# A minibinder on the helix and loop surface of a transcriptional repressor

Let's begin with the surface the binder covers. Our target is a transcriptional repressor, and the site is a patch of neighbouring helices and the loops beside them. It mixes alanine, valine, isoleucine and threonine side chains with charged ones, including several arginines.

Here is the target sequence: MDRGTPQPTPTPDPGGSGLPDPVDEAVRRIRAHGERVTIARTAVLRVLADSKAYLTADQIFVEVSRAAPGVHRTTIYRALDALERLGLVVQTRMGQDAAAYQLAAYLLGESDPRLHVVCRACGRVQEVAGDLLDAVARRLAAEYAFRLDPTGVALTGHCDTCTRNPLPTRGRA

And here is the starting design, a minibinder of 70 residues: PPPWERWMREVDGDGDDDDLEVEMFLIFQRLVGYQEKVRREGGLSRRERRDFERLARRFRELFREWMRQR

Predicted structure:
């Protein structure tokens, strides 16, 4: 009873087997920001909470359409933008043009190692530890007065195989 | 057919959702989740059945209110 900070220890579950529903937590946070909780935002949150993977906006729309057929695609895009602005959803690039989405790790009870590296030559995506940017973040803060948000960052480059094997340049006409 | 399945076919999810419709949708998601668990697992625990019944009653109350506003 004398705890001065939020208790990280599990409490009795309010309606299930122990983990709070991430959608309920996200709804609480939307309301705490004075924002409206819409059917579209709620449907998106549920689809992402039930998924174990990052989903593209098109994949989210397909799943939302099953539960809420009156929600149009443009409304889904606006919901994703709003949820990302509120820090409830994170976006990453999975390849050249595809943005993919998931709930912020804190809603899922995970640490957030959501850094991806993408090879521009072969398109291979690798999820890597988020702390790889810690030194960069410190220098940005110290030298440029800029706070890096590493959530959802994707880095592009070339994997070792593509760097050492430039076979595509041998196809010159 | 349960009233939440009928409601879901009629609600405009693109509109200016009011607090009533949002609350109804949150309940709808939980009710559908329990129905799927029954299909998958053959039943609910006693606590889950009580929760389902409470949510179904709440949904019916909200549905009647929603119908009055139309």

Every structure and outcome we discuss comes from computation, and no affinity has been measured.

At the start, the binder meets the target with M8 on its first helix, D14 and D17 in the loop that follows, and V22, F25, L26 and Q29 along its second helix. Each candidate is made from the running best and ranked against it.

## The binder's loop near the target's H72

Our first candidate carries D14→Y, and it scores below the starting design. The binder's aspartate lies against the target's V71, H72 and T75, hydrogen bonding to the side chains of H72 and T75 and to the backbone of H72. With tyrosine, the binder cannot be placed reliably, so we have no new contacts to inspect. A bulky ring plausibly cannot reproduce the bonds of a short carboxylate. We keep D14.

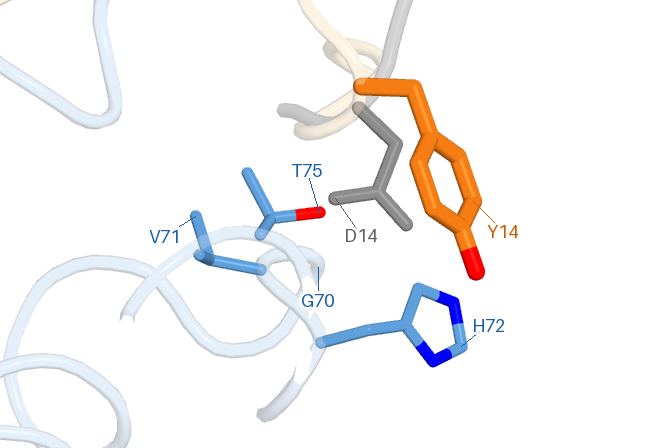
D14→Y, with the old side chain in gray, the new one in orange, and the target's G70, V71, H72 and T75 in blue. Throughout, dashed lines are the polar contacts of just the one model drawn; the text follows the consensus of the predictions, so the two can differ.

At the same loop position, D14→M ranks lower than the running best. Methionine is slimmer and more flexible than tyrosine, yet the binding geometry is again uncertain. Both replacements remove the carboxylate, which suggests that the starting pose relies on its polar contacts with the target's H72 and T75. The aspartate stays.

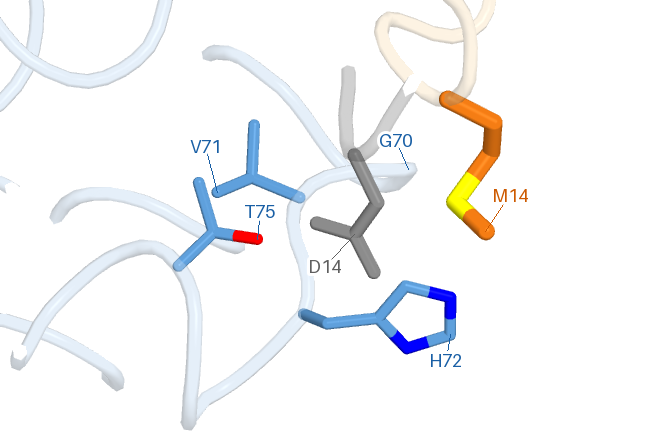
D14→M beside the target's G70, V71, H72 and T75.

## Helix 2 opposite the target's T42 and A43

Now we move to the binder's second helix with F25→I, and predicted affinity falls. The phenylalanine rests on a largely nonpolar patch formed by the target's I39, T42, A43 and A68. The isoleucine variant has no dependable pose. Since isoleucine is also hydrophobic, we can infer that shape matters here: a shorter, branched side chain may fail to cover what the flat ring covers.

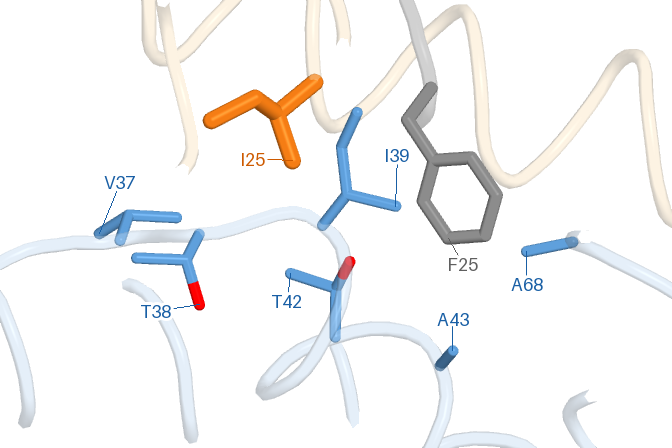
F25→I among the target's V37, T38, I39, T42, A43 and A68.

With F25→R, the candidate scores far below the running best. The prediction settles on no clear arrangement to replace the ring's packing. Arginine would bring a charge onto a patch with no acidic side chain to pair with it, a likely reason for the large penalty. We retain F25.

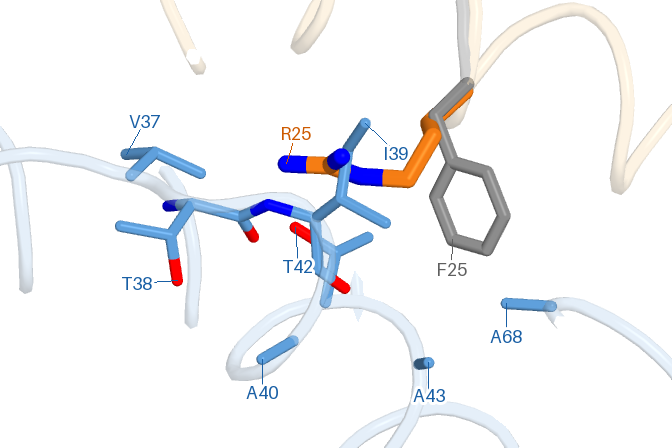
F25→R, laid onto the earlier design's pose, with the target's V37, T38, I39, A40, T42, A43 and A68.

## The margins of the interface

Farther along helix 2, Y34→S is predicted to be neutral. Neither the tyrosine nor the serine keeps up any contact with the target, which probably explains why so large a change in size makes so little difference. The starting design remains the running best.

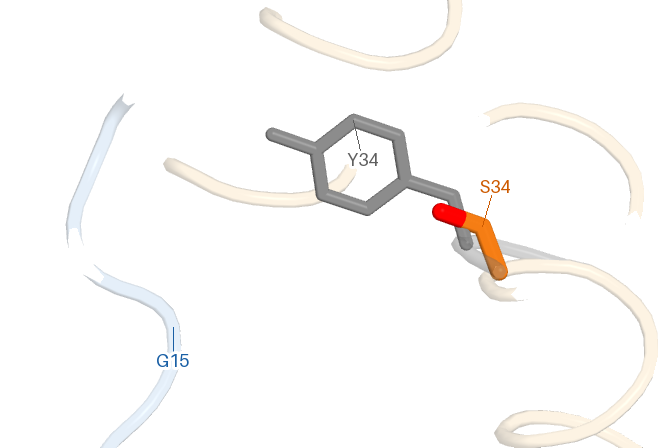
Y34→S, shown with the target's G15.

In the binder's loop we try G13→H, and the modelled interaction gets weaker. The glycine only grazes the target's I39, A40, G70 and V71, and with histidine the binder's position becomes uncertain. Perhaps this pose leaves too little room for an imidazole ring, though the contacts cannot establish that. Glycine stays.

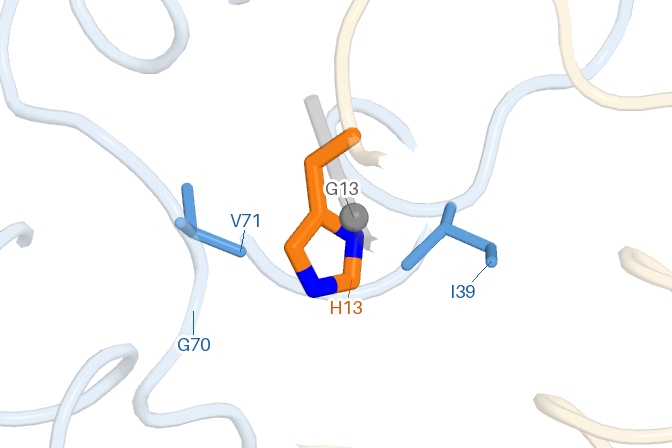
G13→H near the target's I39, G70 and V71.

## The binder's loop along the target's R36 to I39

At the other end of the loop comes D18→S, which ranks higher than the running best. The aspartate just brushes the target's R36, and the serine has no lasting contact at all. The binder shifts, however, and its Q29 gains a hydrogen bond to the backbone of the target's T42. The benefit therefore seems indirect, possibly from removing a charge in a loop crowded with aspartates. We carry S18 forward.

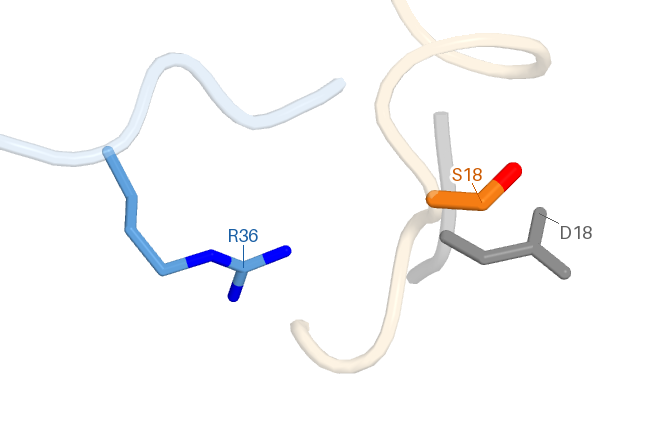
D18→S next to the target's R36.

Next door we make D17→L, and predicted affinity rises sharply. In the running best, the aspartate lies against the target's I39 and hydrogen bonds to that residue's backbone, while its own backbone bonds to the target's R36. Leucine spreads across the target's V37, T38 and I39, and its backbone bonds to the target's R31 and to the backbone of V37.

The pose moves as well. The binder's M8 now touches the target's I39, the binder's G13 forms a backbone-to-backbone bond with that same residue, and the backbone of the binder's D14 bonds to the target's R36. D14 also gives up its contacts with the target's H72, so the new pose evidently does without them. A reasonable reading is that leucine's nonpolar packing seats the loop where the two backbones can pair. L17 joins the running best.

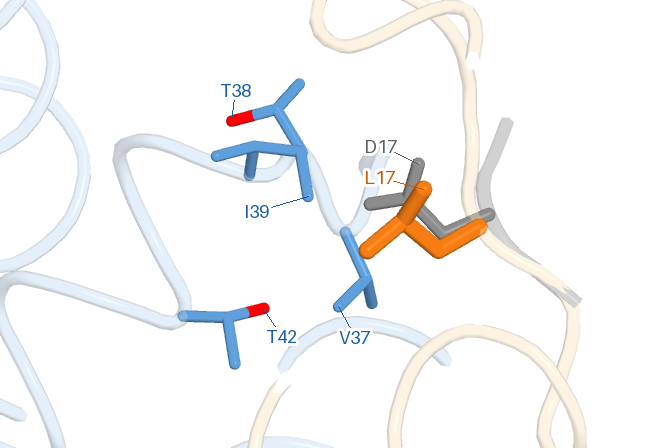
D17→L, with the old binder laid onto the new pose, beside the target's V37, T38, I39 and T42.

The next candidate, L17→A, scores far below the running best. Of leucine's contacts, alanine retains only the packing against the target's I39, and the hydrogen bonds to the target's R31 and V37 disappear. As the binder shifts, its M8 and G13 lose their hold on I39, and its D16 loses a salt bridge to R31. The binder's W7 reaches I39 instead, and G13 bonds to the target's T38 and A40, apparently without making up the loss. Because alanine is also uncharged, leucine's advantage seems to need its nonpolar bulk as well as the removal of the acid. We keep L17.

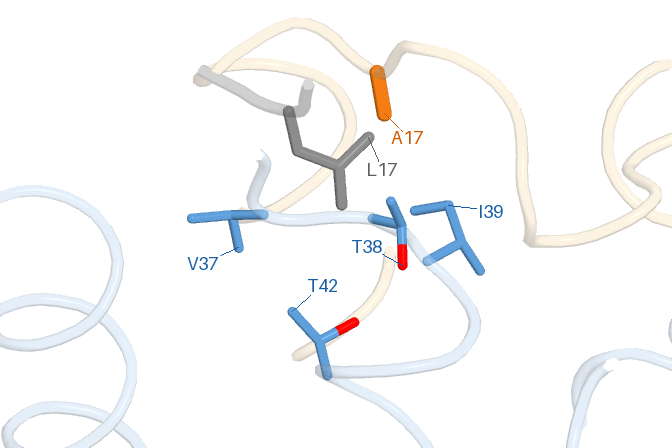
L17→A against the target's V37, T38, I39 and T42.

## Helix 2 between the target's A43 and A68

Back on helix 2, F25→Y is predicted to be strongly deleterious. Tyrosine still sits on the target's I39, T42 and A43, but lacks phenylalanine's contact with A68. The salt bridge from the binder's D16 to the target's R31 goes too. The only chemical addition is a hydroxyl, so the patch probably has little room for it or cannot satisfy its hydrogen bonding. Together with isoleucine and arginine, this points to a preference for a plain aromatic ring, and F25 stays.

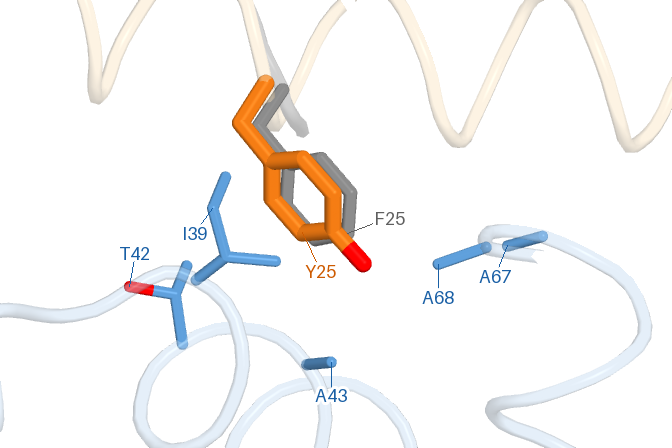
F25→Y with the target's I39, T42, A43, A67 and A68.

One helical turn along, we have F28→N, and the modelled interaction gets stronger. Phenylalanine leans on the target's A67, whereas asparagine hydrogen bonds to that residue's backbone. The binder's F25 and V32 also come into contact with A67. That alanine ends a target helix, where backbone carbonyls are often free to accept a bond, so a small amide may suit it while letting the neighbouring side chains move in. N28 is carried forward.

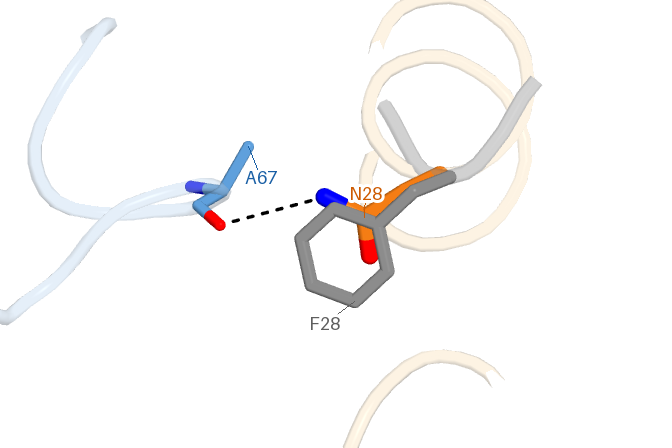
F28→N beside the target's A67.

Another turn brings us to V32→D, which ranks far lower than the running best. Valine touches the target's R66 and A67, while aspartate makes no stable contact, even with an arginine nearby. The binder's N28 loses its bond to A67. In the binder's loop, G13 trades its bond with the target's I39 for bonds with T38 and A40, and V11 picks up contact with I39. The carboxylate likely prefers water to this surface, loosening that stretch of helix from the target. Valine stays.

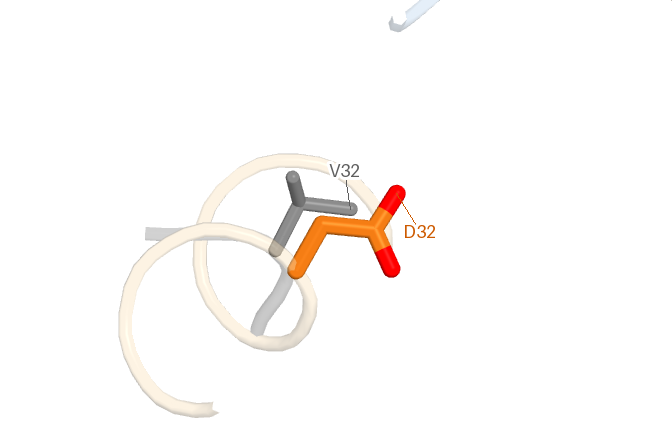
V32→D, with the old binder laid onto the new pose and no target residue near enough to be drawn.

Between those positions, Q29→W is predicted to be beneficial. Glutamine touches the target's R46 and A67 and hydrogen bonds to the backbone of A43. Tryptophan gives up that bond but covers the target's A43, R46, V47, V64 and A67, and hydrogen bonds to its D50. The pose adjusts, with the binder's V11 gaining the target's I39 and the binder's F25 leaving A67. The indole appears well matched here, with a broad face to span the target's helices and a ring NH for the carboxylate. This candidate becomes the running best.

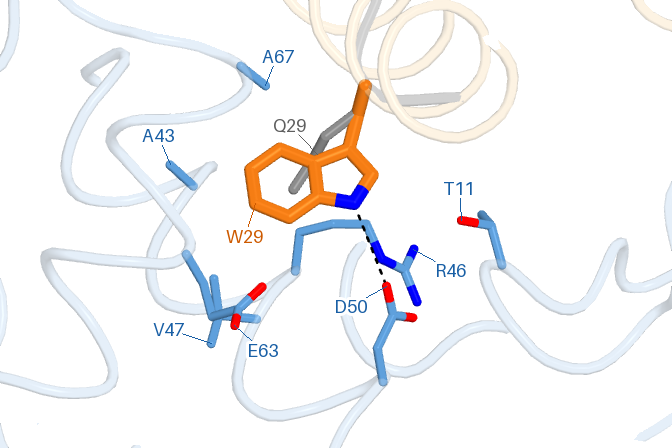
Q29→W, with the old binder laid onto the new pose, among target residues including A43, R46, V47, D50, E63 and A67.

## The loop and the start of helix 2

In the loop, G13→P leaves predicted affinity about where it is. Glycine pairs its backbone with that of the target's I39, while proline only skims T38 and I39. The contacts don't explain why losing that bond costs so little, although proline's stiffening of the loop might compensate. Histidine was tried in a different pose, so the two results are not directly comparable. We stay with glycine.

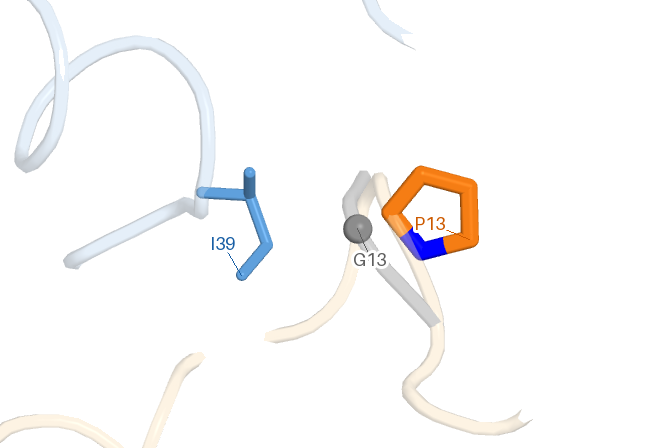
G13→P next to the target's I39.

Near the start of helix 2, L20→M scores about level with the running best. The pose shifts, but neither leucine nor methionine engages the target consistently. That fits an exchange of similar nonpolar side chains away from the contact surface, and the edit is not kept.

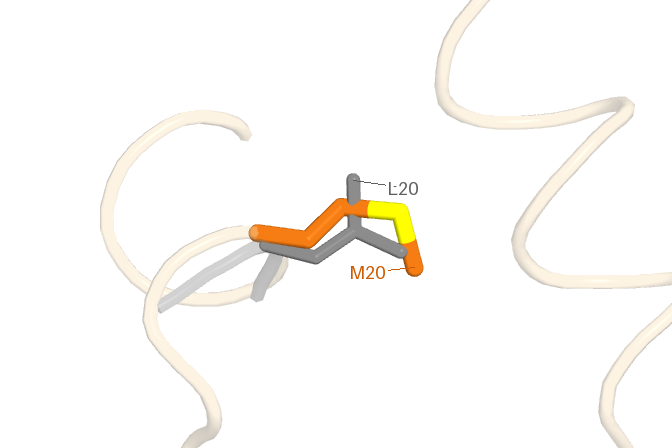
L20→M, with no target residue close enough to be drawn.

## The interface as a whole

The highest-ranked design in this series carries D17→L/D18→S/F28→N/Q29→W. It scores far above the start, and its interface is predicted with confidence.

Its sequence is: PPPWERWMREVDGDGDLSDLEVEMFLINWRLVGYQEKVRREGGLSRRERRDFERLARRFRELFREWMRQR

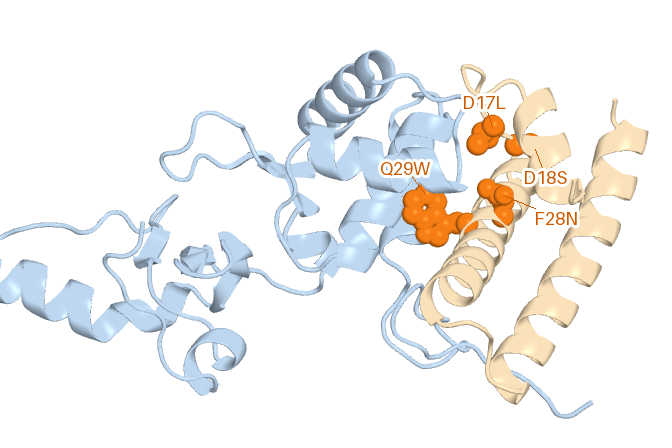
The whole final complex, with the target in pale blue, the binder in pale orange, and the side chains of D17→L/D18→S/F28→N/Q29→W as orange spheres.

So what does this target want from a binder? In the loop, the predictions favor a sizeable nonpolar side chain at position 17, with leucine lying over the target's V37, T38 and I39 and pairing its backbone with V37. Around it, the binder's M8 and V11 cover I39, and its D16 and D19 form salt bridges with the target's R31, although no candidate tests those positions. At binder position 18, serine is preferred to aspartate.

Along helix 2, the predictions favor phenylalanine at 25 for the target's I39, T42, A43 and A68, and tryptophan at 29 to bridge the target's helices and reach D50. For the target's A67, they favor a small hydrogen-bonding amide at binder position 28 and a nonpolar valine at 32.

They disfavor alanine or aspartate at binder position 17, isoleucine, arginine or tyrosine at 25, and an acid at 32. In the starting pose, they also disfavor histidine at 13 and tyrosine or methionine at 14. Overall, the favored binder fits nonpolar side chains closely to the target's nonpolar patches and puts polar groups where a backbone atom or a charged partner is positioned to meet them.